The target was large ribosomal subunit protein bL21 from Similichlamydia, possibly a single domain of it: MDLAYAVARTGGKQYKFEPGHYVDVELLGAESGQTLELCDVLAIRENGGKLVLGSPFIPGAKVVVRVLGSVAGEKLIFFRYKRRKRCRRRLGHRQKYSRIEVLEIVRG

The starting binder was a nanobody of 113 residues: QVQLQESGGGLVQAGGSLRLSCAASGNSYYLILMGWYRQAPGKEREFVAAIDDEGYAAYADSVKGRFTISRDNAKNTVYLQMNSLKPEDTAVYYCASLARFYWGQGTQVTVSS

Backbone model:
Amino acid sequence: MDLAYAVARTGGKQYKFEPGHYVDVELLGAESGQTLELCDVLAIRENGGKLVLGSPFIPGAKVVVRVLGSVAGEKLIFFRYKRRKRCRRRLGHRQKYSRIEVLEIVRG
Amino acid sequence: QVQLQESGGGLVQAGGSLRLSCAASGNSYYLILMGWYRQAPGKEREFVAAIDDEGYAAYADSVKGRFTISRDNAKNTVYLQMNSLKPEDTAVYYCASLARFYWGQGTQVTVSS
């Protein structure tokens, strides 16, 4: 295909999706192995260097992905120390993300 | 969360040049696709230019060949070089993060004839 990547929004954040690569995104409600279509495509970059923009989304465009699973991100530590001297409680919390494999970019 | 701060606007005579800057701060994944919009009095806000994090750009037909968008990823700053300015370019120019539709407060550009 002559498409280099797409910029699409999922979970309120932008990601760059290149076919054959994986991306860790905000946790999706999907099972490992599931194929999904991401339809909020903001831009597609063609291999010839052309950047095609949506208004704000390109109608009919989508990124086809396969869910590889969930992964843990960096630990989130509640930092309440400045507010209460020594009475700081460490609540270990690890933000989860969905790891998705980019299968293809579909033009609209 | 993203904060966008425009600068570089002003008064310039037709045929002149200005360079706008947009300092961005916030999560880097909101900064992949950045751009400039403008709004003239009594008109709707219109697209001017956009640039991705690899430097590929797109332009409105009305500014193509006269304006150049660029970015410095190390500084999280986007620039708009405006050459051959016309009175029709008079507007408030807004920096934007296109994915979340965050906008700066705008910077006034006035082109006198």

The site lay mostly on target strands, which carried Y5, V7, R9, Q14 to K16, L42, A43, R45, G49 and L51 to L53, with G12, P56 and F57 in loops. The nanobody met it with all three CDR loops and framework residue F47. Numbering runs sequentially along each chain rather than following an antibody scheme.

All structures and binding outcomes here were computed, not measured. Each round changed the reference, meaning the best design up to that point, and was compared with it. Changed positions always belong to the binder.

## Round 1: positions 28, 58 and 98

The changes were S to T at position 28, A to N at position 58 and L to V at position 98. The predicted effect was positive, and this design became the reference.

Position 28 had no lasting contact in either form. In CDR2, N58 kept the alanine's contact with target L53 and added a hydrogen bond to the backbone of target L51, something a methyl side chain cannot do. In CDR3, L98 had only grazed target Q14 and L42, whereas V98 made a backbone hydrogen bond to Q14. Either bond may have helped, but neighbouring contacts also shifted, and no change was tested alone.

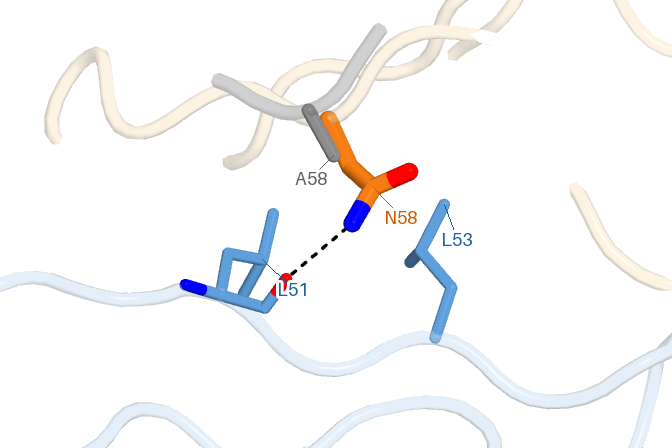
A to N at position 58 beside target L51 and L53, with the old side chain gray, the new one orange and target residues blue. Here and below, any dashes link polar atoms that lie close in one sampled model; the discussion ignores those that don't recur across predictions.

## Round 2: positions 30 and 101

Y to W at position 30 came with F to G at position 101. The pair ranked better and was carried forward.

In CDR1, W30 lay against target K13 and Y15, as the tyrosine had. G101 gave up the phenylalanine's contact with target G12, but binder A99 gained a backbone hydrogen bond to target R9 and contact with target F57, while binder R100 bonded to the G12 backbone. Binder S97 lost its bond to target Q14. A small, flexible glycine may have let CDR3 settle differently, though this round could not separate the two changes.

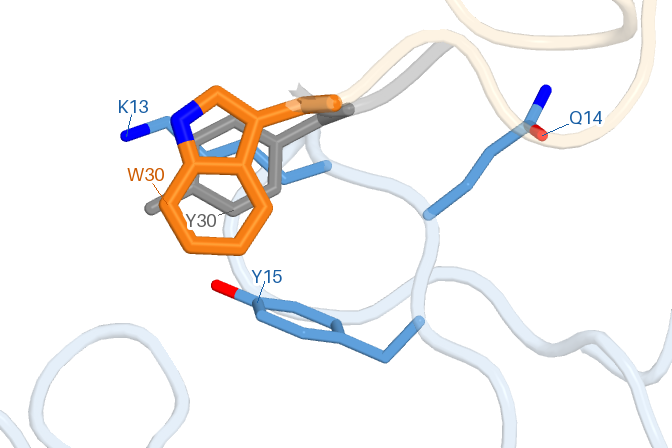
Y to W at position 30, with target K13, Q14 and Y15.

## Round 3: positions 53, 57 and 97

This round combined D to M at position 53, A to Y at position 57 and S to M at position 97. It ranked far worse, and the reference stayed.

The complex could not be modelled reliably, so only the old contacts offered clues. Binder D53 had formed a salt bridge with target K16, which methionine cannot make. Binder A57 and S97 had just brushed target L51 and Q14, respectively, and larger side chains may have lacked room.

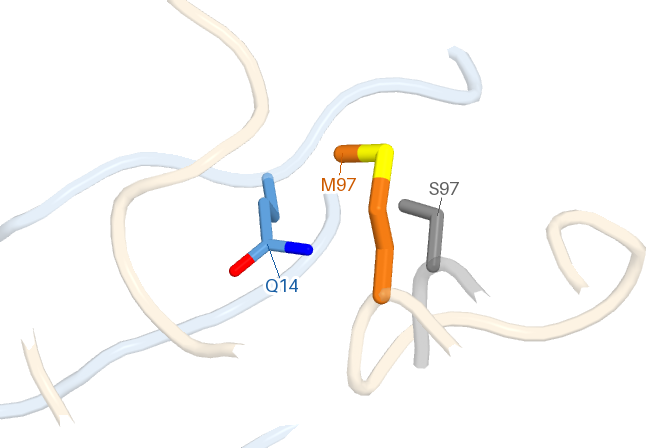
S to M at position 97, near target Q14.

## Round 4: position 56

With Y to N at position 56, predicted affinity was much lower, and the change was dropped.

The CDR2 tyrosine had rested across target R45, G49 and L51. Asparagine still touched R45 and made hydrogen bonds to it and to target Y5, but no longer reached G49 or L51. Some CDR3 contacts also disappeared. The new polar bonds apparently could not replace the surface covered by a broad ring.

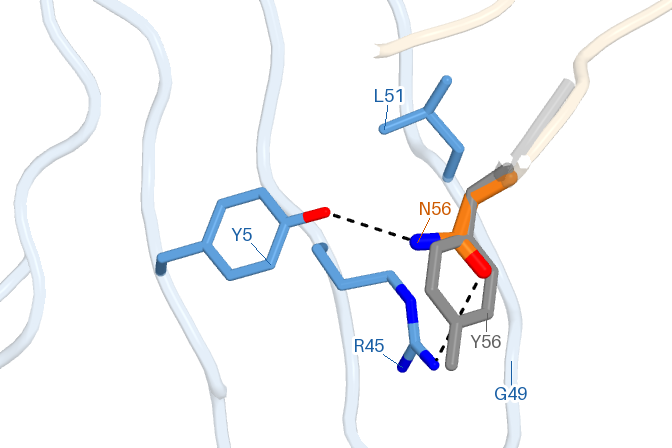
Y to N at position 56, among target Y5, R45, G49 and L51.

## Round 5: positions 32, 52 and 99

I to L at position 32, D to G at position 52 and A to P at position 99 together had a strongly negative predicted effect. None was kept.

The binder's placement became uncertain. In the reference, binder I32 had touched target V7 and Q14 to K16, and binder D52 had hydrogen-bonded to target Y5. Binder A99 had nestled against target L42, P56 and F57, with its backbone bonded to target R9. Glycine removes the carboxylate, while proline restricts the backbone and lacks an amide hydrogen, so there were several possible causes.

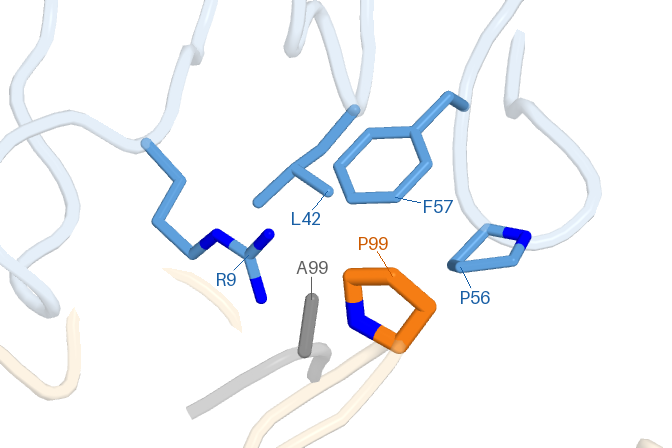
A to P at position 99, laid onto the earlier design's pose, with target R9, L42, P56 and F57.

## Round 6: position 100

The design with R to K at position 100 ranked about the same, so arginine stayed.

Binder R100 had bonded to the backbone of target G12 and leaned on target K13. Lysine kept the charge but found no stable partner, and contacts from binder L33 to target L53 and binder A99 to target F57 also lapsed. That these losses cost so little suggested the arginine's contacts were dispensable.

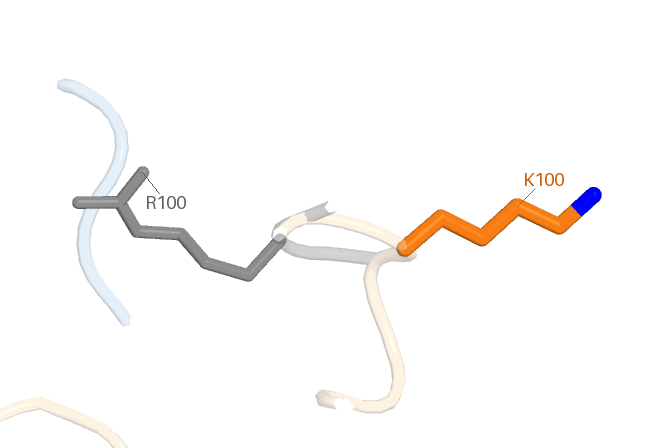
R to K at position 100, with the old binder laid onto the new pose and no target residue close enough to draw.

## Round 7: positions 53, 56 and 58

CDR2 received D to A at position 53, Y to R at position 56 and N to Y at position 58. Predicted affinity fell sharply, and the reference was retained.

No dependable binding geometry emerged. The changes removed the acid paired with target K16, the ring over target R45, G49 and L51, and the amide bonded to the L51 backbone. An arginine beside R45 might also have been repelled, but the individual costs were unknown.

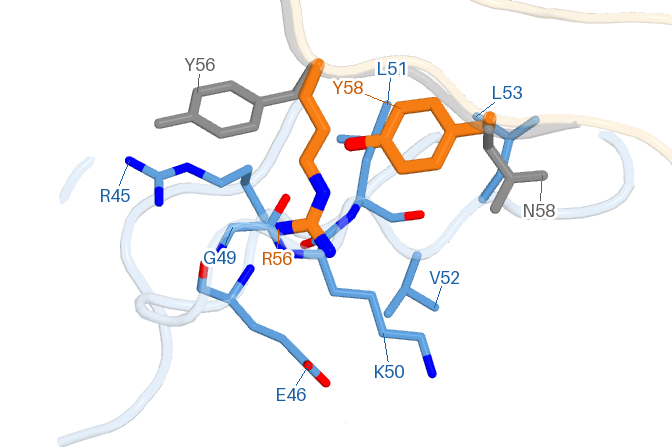
Y to R at position 56 and N to Y at position 58, laid onto the earlier design's pose, with target R45, E46 and G49 to L53.

## Round 8: positions 30, 98 and 100

W to Y at position 30, V to A at position 98 and R to N at position 100 left predicted affinity essentially unchanged. They were not adopted.

Binder Y30 touched target K13 and Y15 as tryptophan had, and added a bond between its backbone and that of target Q14. Binder A98 lost the valine's bond to Q14, while binder N100 and S97 each gained one. N100 also kept the bond to the target G12 backbone. Gains and losses may have balanced, with Q14 accepting different partners.

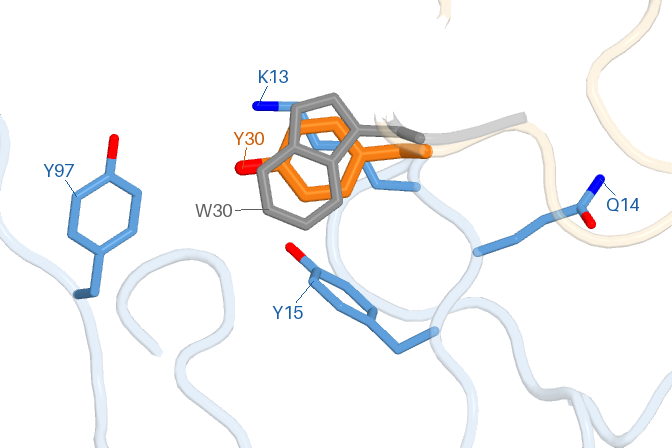
W to Y at position 30, with target K13, Q14, Y15 and Y97.

## Round 9: positions 33 and 56

Pairing L to M at position 33 with Y to F at position 56 gave a design that ranked far worse and was set aside.

Although both changes were conservative, the modelled complex was unreliable. Binder L33 had fitted against target L42 and L53, with its backbone bonded to target Q14. The longer, unbranched methionine may have fitted less well, or binder Y56 may have needed its hydroxyl. The pair could not distinguish these explanations.

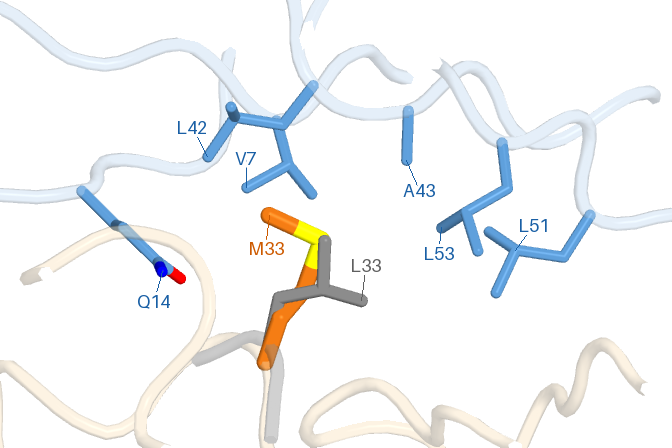
L to M at position 33, laid onto the earlier design's pose, with target V7, Q14, L42, A43, L51 and L53.

## Round 10: positions 32, 33 and 56

Here the changes were I to V at position 32, L to Y at position 33 and Y to F at position 56. The predicted effect was strongly negative, and all were discarded.

The prediction gave no trustworthy arrangement to inspect. Valine shortened the side chain facing target V7 and Y15, and tyrosine may have crowded target L42 and L53. Because F56 was present in the binder again, the loss could not be assigned to CDR1 alone.

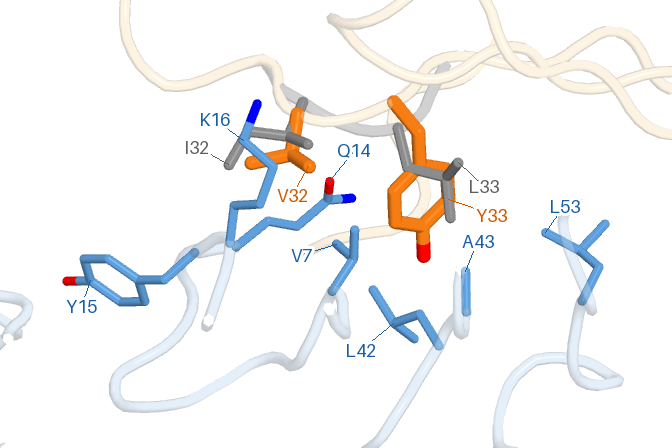
L to Y at position 33 and I to V at position 32, laid onto the earlier design's pose, with target V7, Q14 to K16, L42, A43 and L53.

## Round 11: position 54

On its own, E to Y at position 54 ranked far worse, so glutamate remained.

Binder E54 had lain against target Y5 while forming a salt bridge with target K16. With tyrosine, the binder could not be placed with confidence. The lost charge, the added bulk or both were plausibly responsible, and the neighbouring acid, binder D53, was not enough to compensate.

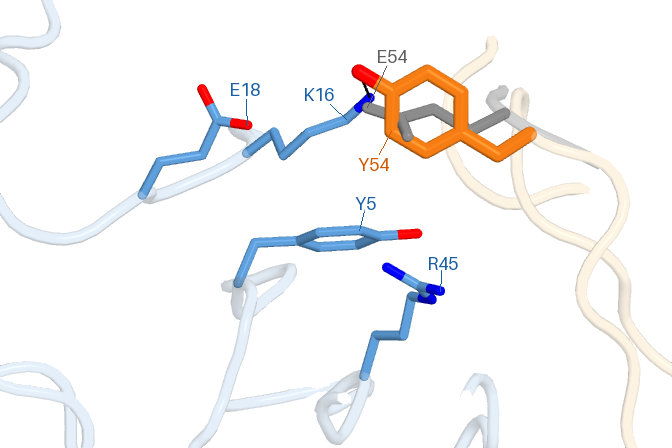
E to Y at position 54, with target Y5, K16, E18 and R45.

## Round 12: position 56

Y to Q at position 56 gave much lower predicted affinity and was not kept.

Glutamine, longer than the asparagine of round 4, reached both target R45 and L51, but still missed target G49. Glycine leaves the backbone exposed for a flat ring to lie on, and a narrow, flexible amide was probably a poor substitute.

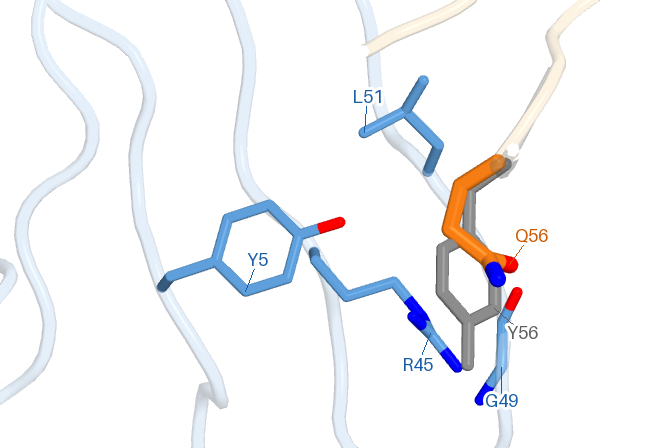
Y to Q at position 56, with target Y5, R45, G49 and L51.

## Round 13: positions 53, 54 and 56

D to T at position 53, E to D at position 54 and Y to F at position 56 were tried together. The design ranked far worse and did not replace the reference.

Binder F56 preserved the ring's contacts with target R45, G49 and L51. Binder D54 kept the salt bridge to target K16 and hydrogen-bonded to target Y5, where glutamate had rested against it. Binder T53, however, lost its link to K16. That missing bridge was the most visible explanation, though the shorter acid or absent hydroxyl could also have mattered.

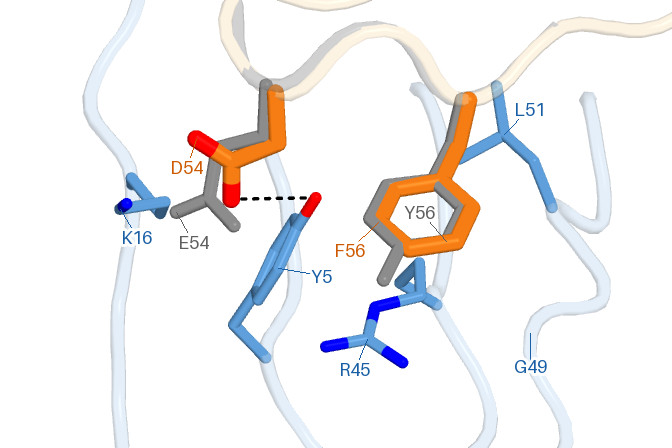
Y to F at position 56 and E to D at position 54, with target Y5, K16, R45, G49 and L51.

## Round 14: positions 50 and 54

For A to S at position 50 with E to L at position 54, the predicted effect was strongly negative. The reference stood.

The binding arrangement was too uncertain to read. Serine put a hydroxyl where binder A50 had touched the nonpolar target L53, and leucine removed a charge paired with target K16. The latter echoed round 11, although serine may have added its own cost.

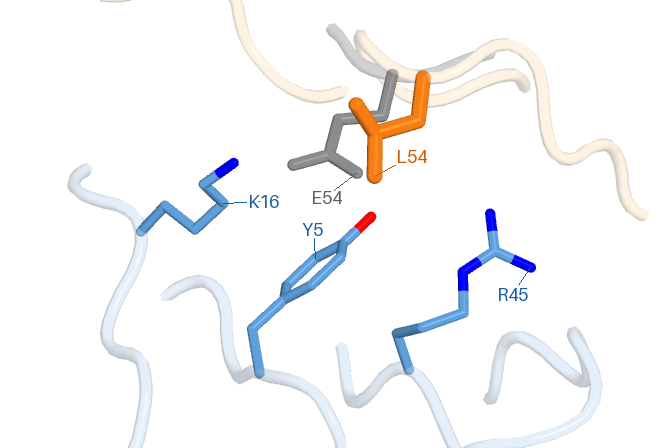
E to L at position 54, near target Y5, K16 and R45.

## Round 15: position 33

Predicted affinity was far lower with L to R at position 33, and leucine was retained.

No reliable complex was obtained. Arginine brought a long, charged side chain to the spot where leucine had met target L42 and L53. Burying a charge among leucines is costly, and with methionine and tyrosine also appearing only in poorly ranked designs, this spot seemed to favor a compact nonpolar residue.

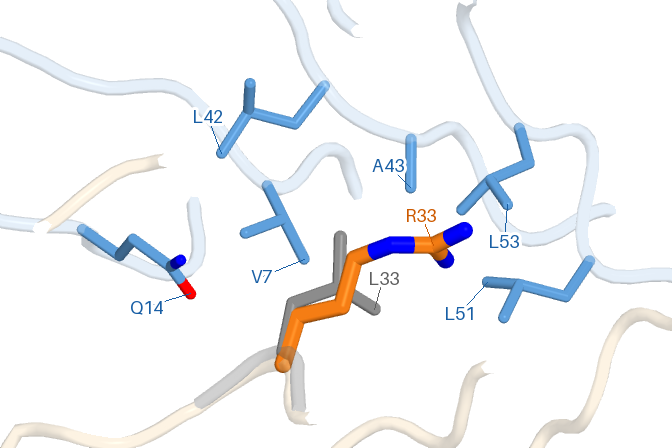
L to R at position 33, laid onto the earlier design's pose, with target V7, Q14, L42, A43, L51 and L53.

## Round 16: positions 54, 56 and 100

The combination of E to Y at position 54, Y to D at position 56 and R to H at position 100 ranked far worse and was dropped.

The model did not settle on a credible placement. Binder Y54 alone had already been very costly, and aspartate also removed the ring covering target R45, G49 and L51. Little could therefore be learned about histidine in place of the arginine beside target G12 and K13.

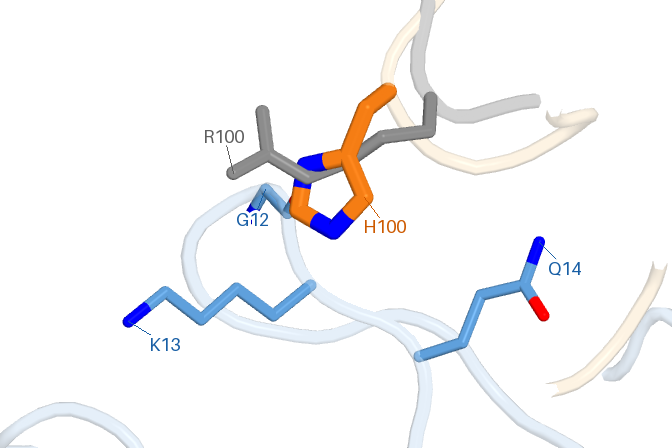
R to H at position 100, laid onto the earlier design's pose, with target G12, K13 and Q14.

## Round 17: position 100

With R to T at position 100, predicted affinity was higher, and this design became the reference.

Threonine gave up the arginine's contacts with target G12 and K13 and sat against target Q14 instead. A short, uncharged side chain may have suited the neighbourhood of the positive K13. Charge was probably not the whole story, since the design with neutral asparagine in round 8 had only matched its reference, albeit alongside other changes.

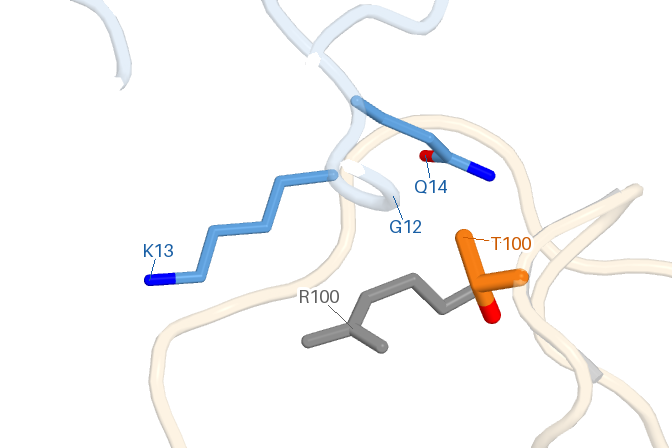
R to T at position 100, with target G12, K13 and Q14.

## Round 18: position 32

I to L at position 32 had no appreciable predicted effect, so isoleucine stayed.

Leucine still touched target Q14, Y15 and K16, but lost the contact with target V7 and the backbone hydrogen bond to Q14. Its similar size and nonpolar character apparently sufficed. In hindsight, this pointed to the changes at positions 52 and 99 as the likelier causes of the loss in round 5.

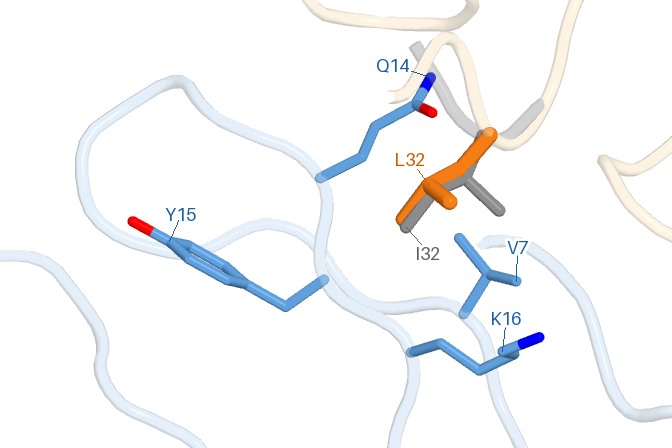
I to L at position 32, with target V7, Q14, Y15 and K16.

## The resulting design

The best design overall came from round 17: QVQLQESGGGLVQAGGSLRLSCAASGNTYWLILMGWYRQAPGKEREFVAAIDDEGYANYADSVKGRFTISRDNAKNTVYLQMNSLKPEDTAVYYCASVATGYWGQGTQVTVSS

It carried T28, W30, N58, V98, T100 and G101, ranked far better than the starting nanobody, and had a confidently predicted interface.

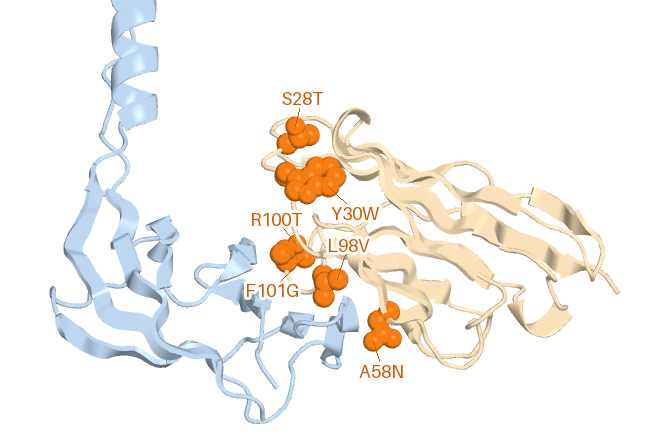
The whole final complex, with the target pale blue, the binder pale orange and side chains that differ from the start as orange spheres.

## What this target wants from a binder

The predictions favored an acidic CDR2, with binder D53 and E54 paired with target K16 and binder D52 bonded to target Y5. Of these, only position 54 was tested alone. They also favored tyrosine at binder position 56, across target R45, G49 and L51. Phenylalanine could make the same contacts but appeared only in combinations that ranked far worse.

Target L42 and L53 formed a nonpolar patch that suited leucine at binder position 33, with binder F47 and A50 also meeting L53. Binder position 32 accepted isoleucine or leucine. Hydrogen bonds completed the modelled interface, from binder N58 to the target L51 backbone, from CDR1 and CDR3 to target Q14, and from the backbone of binder A99 to target R9. That small alanine also fitted against target L42, P56 and F57. Binder position 100 was more permissive, with threonine ranking best.

The predictions argued against removing the CDR2 acids, replacing the ring at position 56 with a polar amide, or putting charge, and probably bulk, at position 33.